The starting design was a 117-residue nanobody, modelled against a CENP-V/GFA domain-containing protein from Bradyrhizobium. It sat across a surface made mostly of the target's strands, using both its CDR loops and its framework.

Target sequence: MTRLATCACGQLRVTCQGEPATVALCHCLECQKRTGSTYGVAAFFSRADVEPQGEAREYSRIGGSGSPVVFHFCPNCGSSVYWEPARMPDLVAVAVGAFADPDFPAPFVAVHKQRRHGWVADI

Starting nanobody: QWQLVESGGGLVQAGGSLRLSCTASGFSVSISIMGWYRQTAGNEREWVAFISSDGTPEYADSVKGRFTISRDNAKNTVYLQMNSLKPEDTAVYYCAARPESDIRLSWGQGTPVTVSS

Predicted starting complex, target first:
């Protein structure tokens, strides 16, 4: 099974093979800032199953685990499509929203719940 | 084919120093994120340090102030200077590389470091 994630303008694309190893919902404030929403949802794939195409710019920060995360965003439209967490070097995270598929597998886990907005349901 | 060759590991007493080297072939360290991980038996690899393509280093809290990552573009080599070594630094140290605009990650074979008390 092949899944395609894209930025809003379509030029940055990420082809993902098979099922994600996990899907996580993150309430941390950095995920809120990155998405401009009340949480982020990421699908994690083995690095070997991910093929990016198009132009991306990189942004790095230290993540909540104390290790770097390298984010890839579209320089034309600004969408943050995929990122590489140094803590899990064999995995790549892809923004679930970039698949534009309301039937995408649900999050297995929600993390950083202490930062959850009070009106957002717990899952 | 990308290759990374590590060297400089060994046995050292606590408080001592070692310098690890990682020489790349098939790509340039100057346009890559280069890093070091370490692994103890039965555990997953733990991130130690990165150096970005612009030369900016980042360190895990457990090694900050004791370890220094640096890059020599002419030799296509990245170094990890490890000072004030502690027994808990004992591990196999792996060099990792991710060239710019590529998702592929290359690993070295590992160089063992043992710190005795």
């Amino acid at each position: 099974m092949t899944r395609l994630a894209t930025c809003a303008c379509g030029q940055l694309r990420v082809t993902c093979q098979g099922e994600p190893a996990t899907v996580a919902l993150c309430h941390c404030l950095e995920c809120q800032k990155r998405t401009g929403s009340t949480y982020g949802v990421a699908a994690f794939f083995s690095r070997a199953d991910v093929e990016p195409q198009g132009e991306a710019r990189e942004y790095s920060r230290i993540g909540g685990s104390g290790s770097p995360v390298v984010f890839h965003f579209c320089p034309n439209c600004g969408s943050s499509v995929y990122w590489e967490p140094a803590r899990m070097p064999d995995l790549v995270a892809v923004a679930v929203g970039a698949f534009a598929d309301p039937d995408f597998p649900a999050p297995f886990v929600a993390v950083h719940k202490q930062r959850r907005h009070g009106w957002v349901a717990d899952i | 084919q990308w290759q990374l060759v590590e060297s400089g590991g060994g046995l050292v007493q606590a408080g001592g120093s070692l310098r690890l080297s990682c020489t790349a072939s098939g790509f340039s360290v100057s346009i890559s994120i280069m890093g070091w991980y370490r692994q103890t038996a039965g555990n997953e690899r733990e991130w130690v340090a990165f150096i970005s393509s612009d030369g900016t280093p980042e360190y895990a809290d457990s090694v900050k102030g004791r370890f220094t990552i640096s890059r020599d573009n002419a030799k296509n080599t990245v170094y990890l200077q490890m000072n004030s070594l502690k027994p808990e630094d004992t591990a196999v140290y792996y060099c990792a590389a991710r060239p710019e605009s590529d998702i592929r990650l290359s690993w070295g074979q590992g160089t063992p470091v043992t710190v005795s008390s």

Numbering runs sequentially along each chain, with no antibody scheme applied. In the binder's CDR3, Arg98 formed salt bridges with target Glu58 and Glu84, while Ile103 nestled against target Pro52, Tyr82, Glu84 and Val92. Binder Tyr37, Leu105 and Trp107 gathered around target Pro89, and binder Trp47 and Phe50 lay against target Pro68. The binder had a Glu58 of its own, resting on target Ile62.

All structures and binding effects described here were computed, and none was measured.

## Mutant 1: I33S/R98S/S101I

Serines replaced CDR1's Ile33, which touched target Val70, and the salt-bridging Arg98. Isoleucine replaced CDR3's Ser101, which grazed target Glu58. The result was a predicted loss in binding, with no reliable placement for the nanobody. Removing the positive charge from an acidic patch was a plausible cause, though the swaps could not be separated.

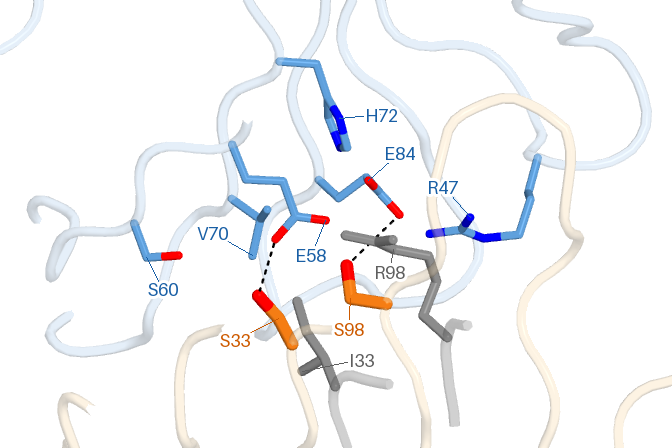
R98S and I33S, with old side chains in gray, new ones in orange, and target residues including Glu58, Val70 and Glu84 in blue. In every panel, a dashed line is a polar contact in that particular model; the text goes by what most predictions agree on, which may be fewer bonds.

## Mutant 2: E58H/R98N/L105W

This mutant changed binder Glu58 in CDR2, Arg98, and Leu105, which lay against target Arg47 and Pro89. It was predicted to impair binding, and its pose was uncertain. Asparagine is short and neutral, so it probably could not stand in for arginine, and tryptophan may have been too bulky at 105.

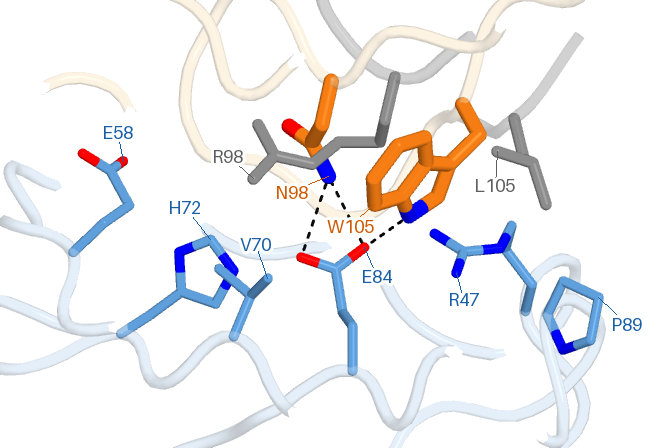
R98N and L105W near target Arg47, Glu58, Glu84 and Pro89.

## Mutant 3: I33H/L105I

Binder Ile33, on target Val70, became histidine, and Leu105, on target Arg47 and Pro89, became isoleucine. The pair was expected to help, and this mutant became the current lead.

His33 kept the Val70 contact and added a hydrogen bond to target Glu58, while Ile105 kept leucine's partners. Elsewhere, binder Trp47 and Phe50 lost touch with target Ala86, and Arg98 came close to the likewise positive target Arg47. The new hydrogen bond may have outweighed these costs, but either swap could have contributed.

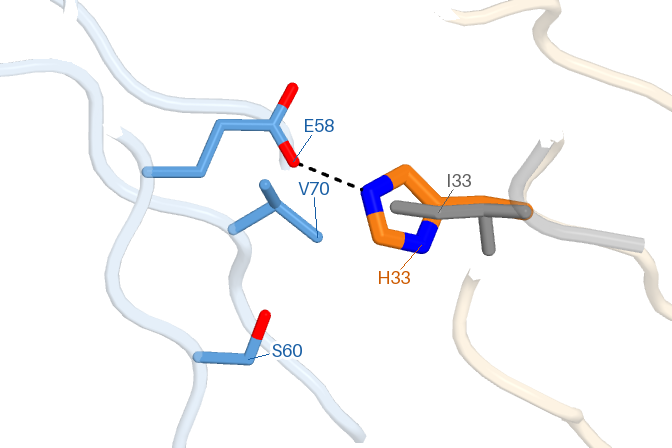
I33H beside target Glu58, Ser60 and Val70.

## Mutant 4: I31N/T56L/D102T

Each CDR received a swap, all at residues with no stable target contact. A predicted gain followed, and all three were carried forward.

The new residues made no lasting contact either. However, binder Arg104 now leaned on target Ala48 and hydrogen-bonded to the backbone of target Arg47 and Val50. Removing the nearby negative charge of Asp102 may have freed that arginine to reach across, although D102T was never tested alone.

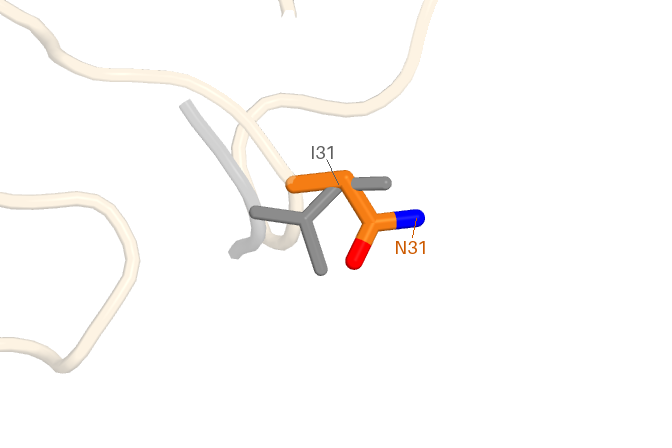
I31N, with no target residue near enough to be drawn.

## Mutant 5: R98K/I105V

Lysine replaced binder Arg98 at the target's glutamate pair, and valine replaced Ile105 against target Arg47 and Pro89. The predicted loss was large, and no dependable pose emerged. Lysine keeps the charge but lacks arginine's broad, flat hydrogen-bonding group, which may be needed to span both glutamates. The smaller valine could also have loosened the packing.

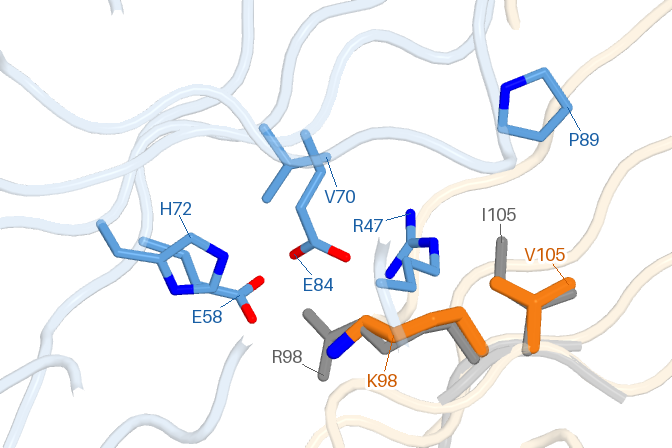
R98K and I105V with target Arg47, Glu58, Glu84 and Pro89.

## Mutant 6: E58D/R98S

Binder Glu58, by now touching target Ile62 and Pro68, was shortened to aspartate, and the salt-bridging Arg98 became serine. This was expected to hurt badly. The complex could not be modelled with confidence, as with the earlier Arg98 swaps, which made the missing arginine the likelier cause.

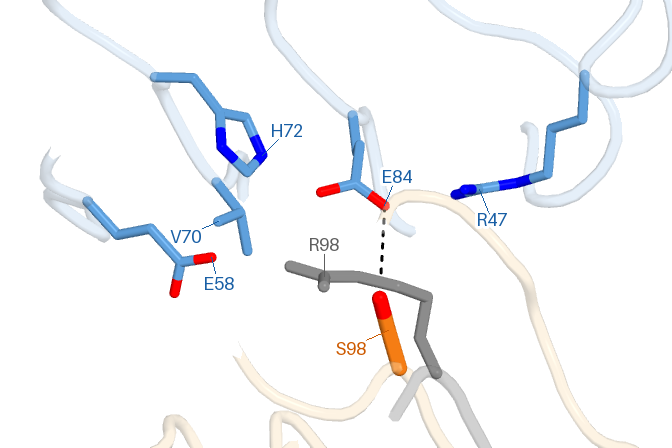
R98S facing target Glu58, His72 and Glu84.

## Mutant 7: E58R/R104F

Binder Glu58, on target Ile62 and Pro68, became arginine, and Arg104 became phenylalanine. In the current lead, Arg104 hydrogen-bonded to the backbone of target Arg47, Ala48 and Val50 and formed a salt bridge with target Glu51. The swaps were predicted to impair binding.

Arg58 kept the same neighbours, but Phe104 found no steady partner. An uncharged ring probably suited this polar, acidic edge poorly.

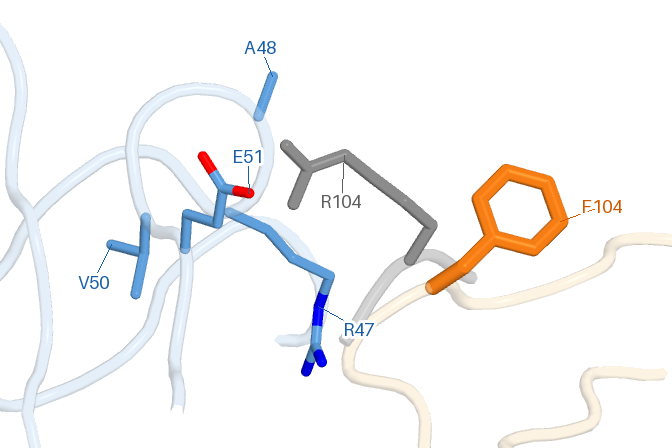
R104F alongside target Arg47, Ala48, Val50 and Glu51.

## Mutant 8: R98I/R104N

Both CDR3 arginines were exchanged: Arg98, paired with target Glu58 and Glu84, and Arg104, which held target Glu51 and the nearby backbone. A large predicted loss resulted. There was no trustworthy pose to inspect, but stripping positive charge from both acidic sites was a reasonable explanation.

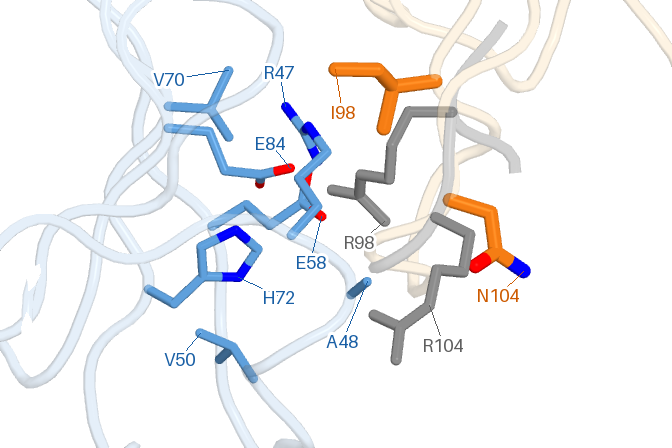
R98I and R104N among target Arg47, Val50, Glu58 and Glu84.

## Mutant 9: H33Y/E100S/R104K

Tyrosine replaced binder His33, the hydrogen-bond partner of target Glu58. Serine replaced Glu100, which had no regular contact, and lysine replaced Arg104 beside target Glu51. Together they were predicted to impair binding severely.

Tyr33 still hydrogen-bonded to target Glu58 and pressed against it and Val70, while Lys104 only brushed target Arg47 and Ala48. The clearest change in contacts was at 104, but that did not establish the cause. The larger ring at 33 or the swap at 100 could have mattered more.

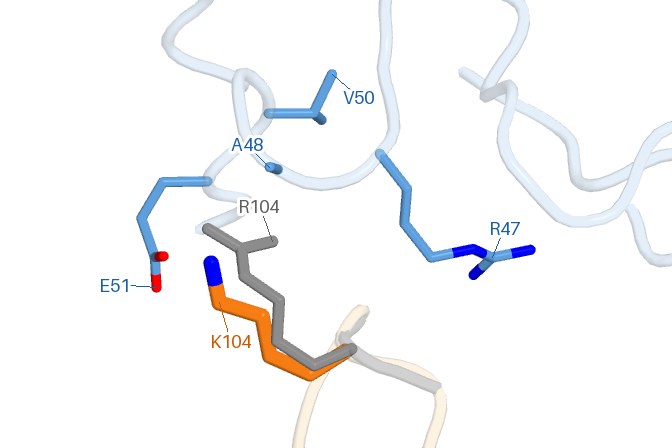
R104K near target Arg47, Ala48, Val50 and Glu51.

## Mutant 10: H33Q/E58Y

Binder His33, bonded to target Glu58, became glutamine, and binder Glu58, on target Ile62 and Pro68, became tyrosine. The combination was expected to hurt.

Gln33 touched target Val70 and hydrogen-bonded to target Glu84 instead, while Tyr58 kept the old partners. Binder Phe50 also reached target Val70, and binder Ser53 picked up a hydrogen bond to target Glu58. These additions did not translate into a gain, perhaps because histidine fitted its site better than the flexible glutamine.

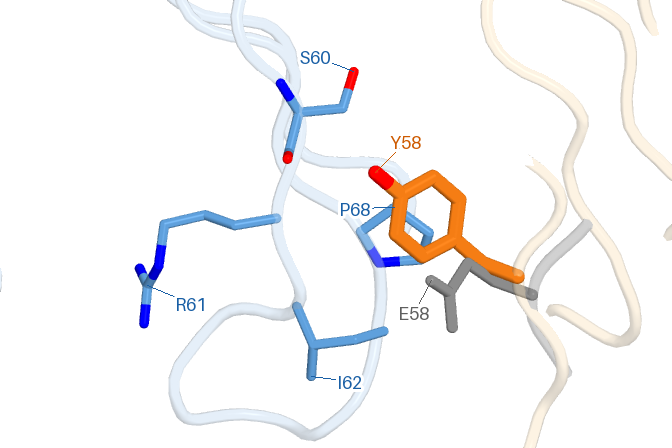
E58Y next to target Ser60, Arg61, Ile62 and Pro68.

## Mutant 11: S53I/E100R

Neither Ser53 in CDR2 nor Glu100 in CDR3 had a persistent target contact in the current lead. Swapping them for isoleucine and arginine was predicted to improve binding, and this mutant took over the lead.

Ile53 just grazed target Glu58, and Arg100 had no steady partner, so the contacts did not explain the gain. A more positive CDR3 might have complemented the target's glutamates from a distance.

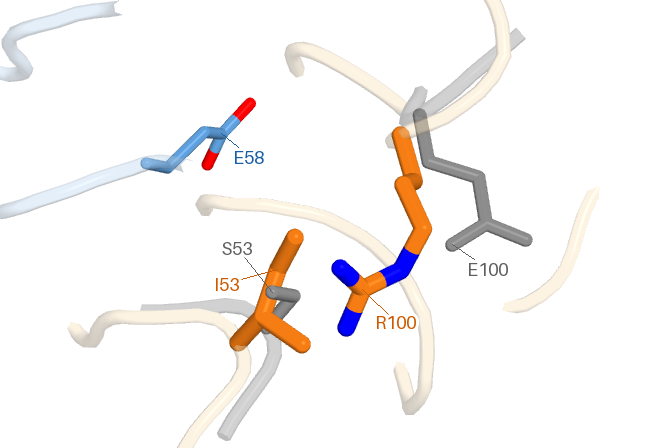
S53I and E100R with target Glu58.

## Mutant 12: L56I/R104K

Binder Leu56, which had no stable contact, became isoleucine. Arg104, still engaging target Glu51 and the adjacent backbone, again became lysine. Predicted binding was essentially unchanged, and the current lead stayed.

Neither new residue held a steady contact. The detailed bonds of Arg104 therefore seemed dispensable in this background, at least when the positive charge remained.

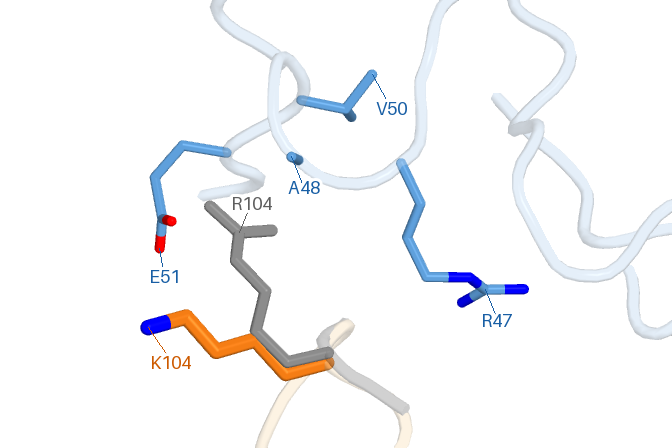
R104K shown with target Arg47, Ala48, Val50 and Glu51.

## Mutant 13: F50I/E58A

Smaller side chains replaced binder Phe50, on target Pro68, and binder Glu58, on target Ile62 and Pro68. The swaps were expected to make little difference and were not kept.

Ile50 and Ala58 both touched Pro68, although position 58 no longer reached Ile62 and binder Tyr37 lost its packing against target Ala86. This patch appeared tolerant of smaller nonpolar residues.

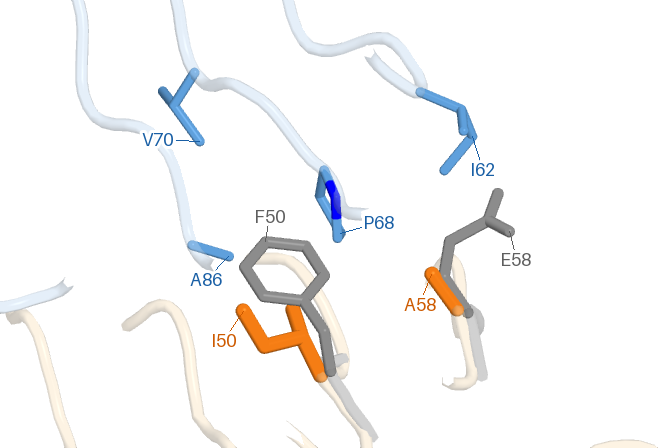
E58A and F50I near target Ile62, Pro68, Val70 and Ala86.

## Mutant 14: E58F/R104E

Phenylalanine replaced binder Glu58 over target Ile62 and Pro68, and glutamate replaced Arg104, the partner of target Glu51. The outcome was a large predicted loss.

Phe58 kept those contacts and added target Arg61, whereas Glu104 merely skimmed target Arg47. The charge reversal was the likelier problem, since glutamate would be repelled by Glu51 and cannot donate hydrogen bonds to backbone carbonyls.

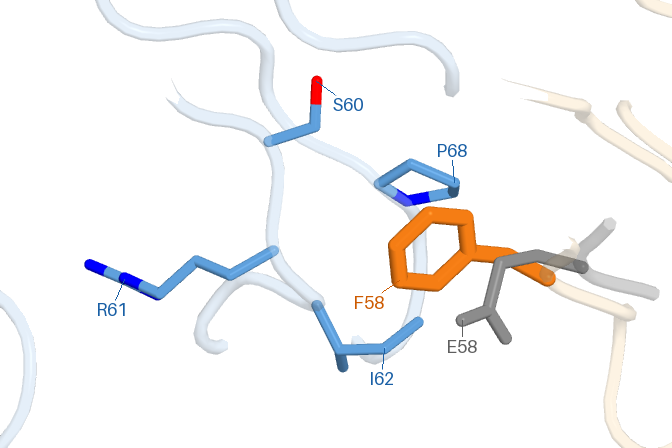
E58F beside target Ser60, Arg61, Ile62 and Pro68.

## Mutant 15: F50R/I103V

Binder Phe50, on target Pro68, became arginine. Ile103, seated among target Pro52, Tyr82, Glu84 and Val92, became valine. This pair was expected to hurt binding greatly.

Val103 retained the backbone hydrogen bond to target Arg47 but packed only against Pro52. Arg50 stayed on Pro68 and hydrogen-bonded to target Ser60. Binder His33, Tyr37 and Glu58 lost their packing against target Val70, Ala86 and Ile62, respectively. An underfilled pocket at 103, a charge on a nonpolar patch at 50, or both may have loosened the interface.

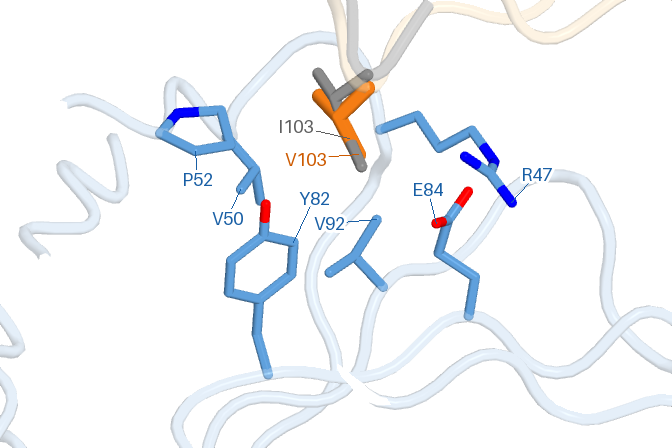
I103V among target Pro52, Tyr82, Glu84 and Val92.

## Mutant 16: P57I/E58Y

In CDR2, Pro57, which lacked a steady contact, became isoleucine, and Glu58, on target Ile62 and Pro68, became tyrosine. A predicted gain made this the current lead.

Ile57 found no regular partner, while Tyr58 covered target Arg61 as well as Ile62 and Pro68. A broad ring may suit that surface, and removing proline may have helped it settle. E58Y had also appeared in a predicted loss alongside H33Q, so its own contribution remained uncertain.

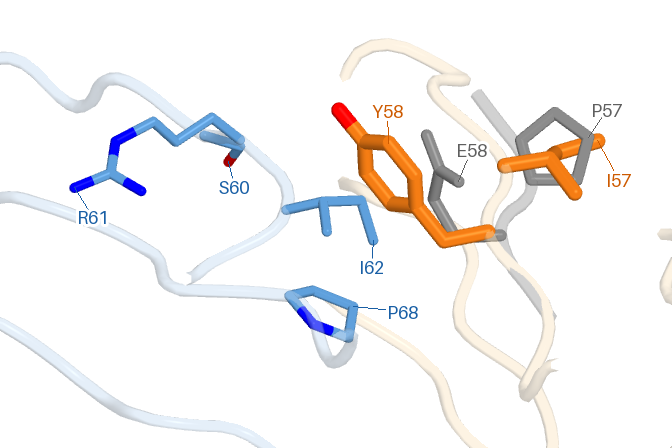
E58Y and P57I with target Ser60, Arg61, Ile62 and Pro68.

## The final design and what the target wants

Mutant 16 was the best overall, with a confidently modelled interface and a large predicted gain over the start. It carried I31N/I33H/S53I/T56L/P57I/E58Y/E100R/D102T/L105I.

Final nanobody: QWQLVESGGGLVQAGGSLRLSCTASGFSVSNSHMGWYRQTAGNEREWVAFISIDGLIYYADSVKGRFTISRDNAKNTVYLQMNSLKPEDTAVYYCAARPRSTIRISWGQGTPVTVSS

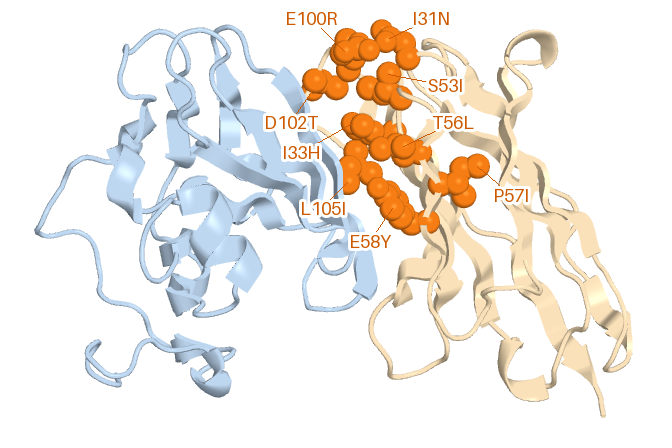
The final complex, with the target in pale blue, the binder in pale orange, and side chains that differ from the start as orange spheres.

The predictions favored a binder that met the target's acidic residues with positive charge and hydrogen bonds. Arginine at 98, facing target Glu58 and Glu84, was the most consistent preference: every mutant that replaced it fared worse, even with lysine, though each carried other swaps. Histidine was favored next to it at 33. At 104, near target Glu51, arginine made the richest contacts, and lysine was tolerated in one of two mutants.

Around these polar contacts, the predictions favored close nonpolar packing. Binder Ile103 filled the site by target Tyr82 and Val92, while Tyr37, Ile105 and Trp107 surrounded target Pro89. Binder Trp47, Phe50 and Tyr58 covered target Pro68, with some latitude at 50 and 58. The framework contacts were never varied. Judging from these combined swaps, the changes to avoid were replacing Arg98, putting glutamine or tyrosine at 33, making 104 neutral or acidic, and shrinking Ile103 while placing a positive charge at 50.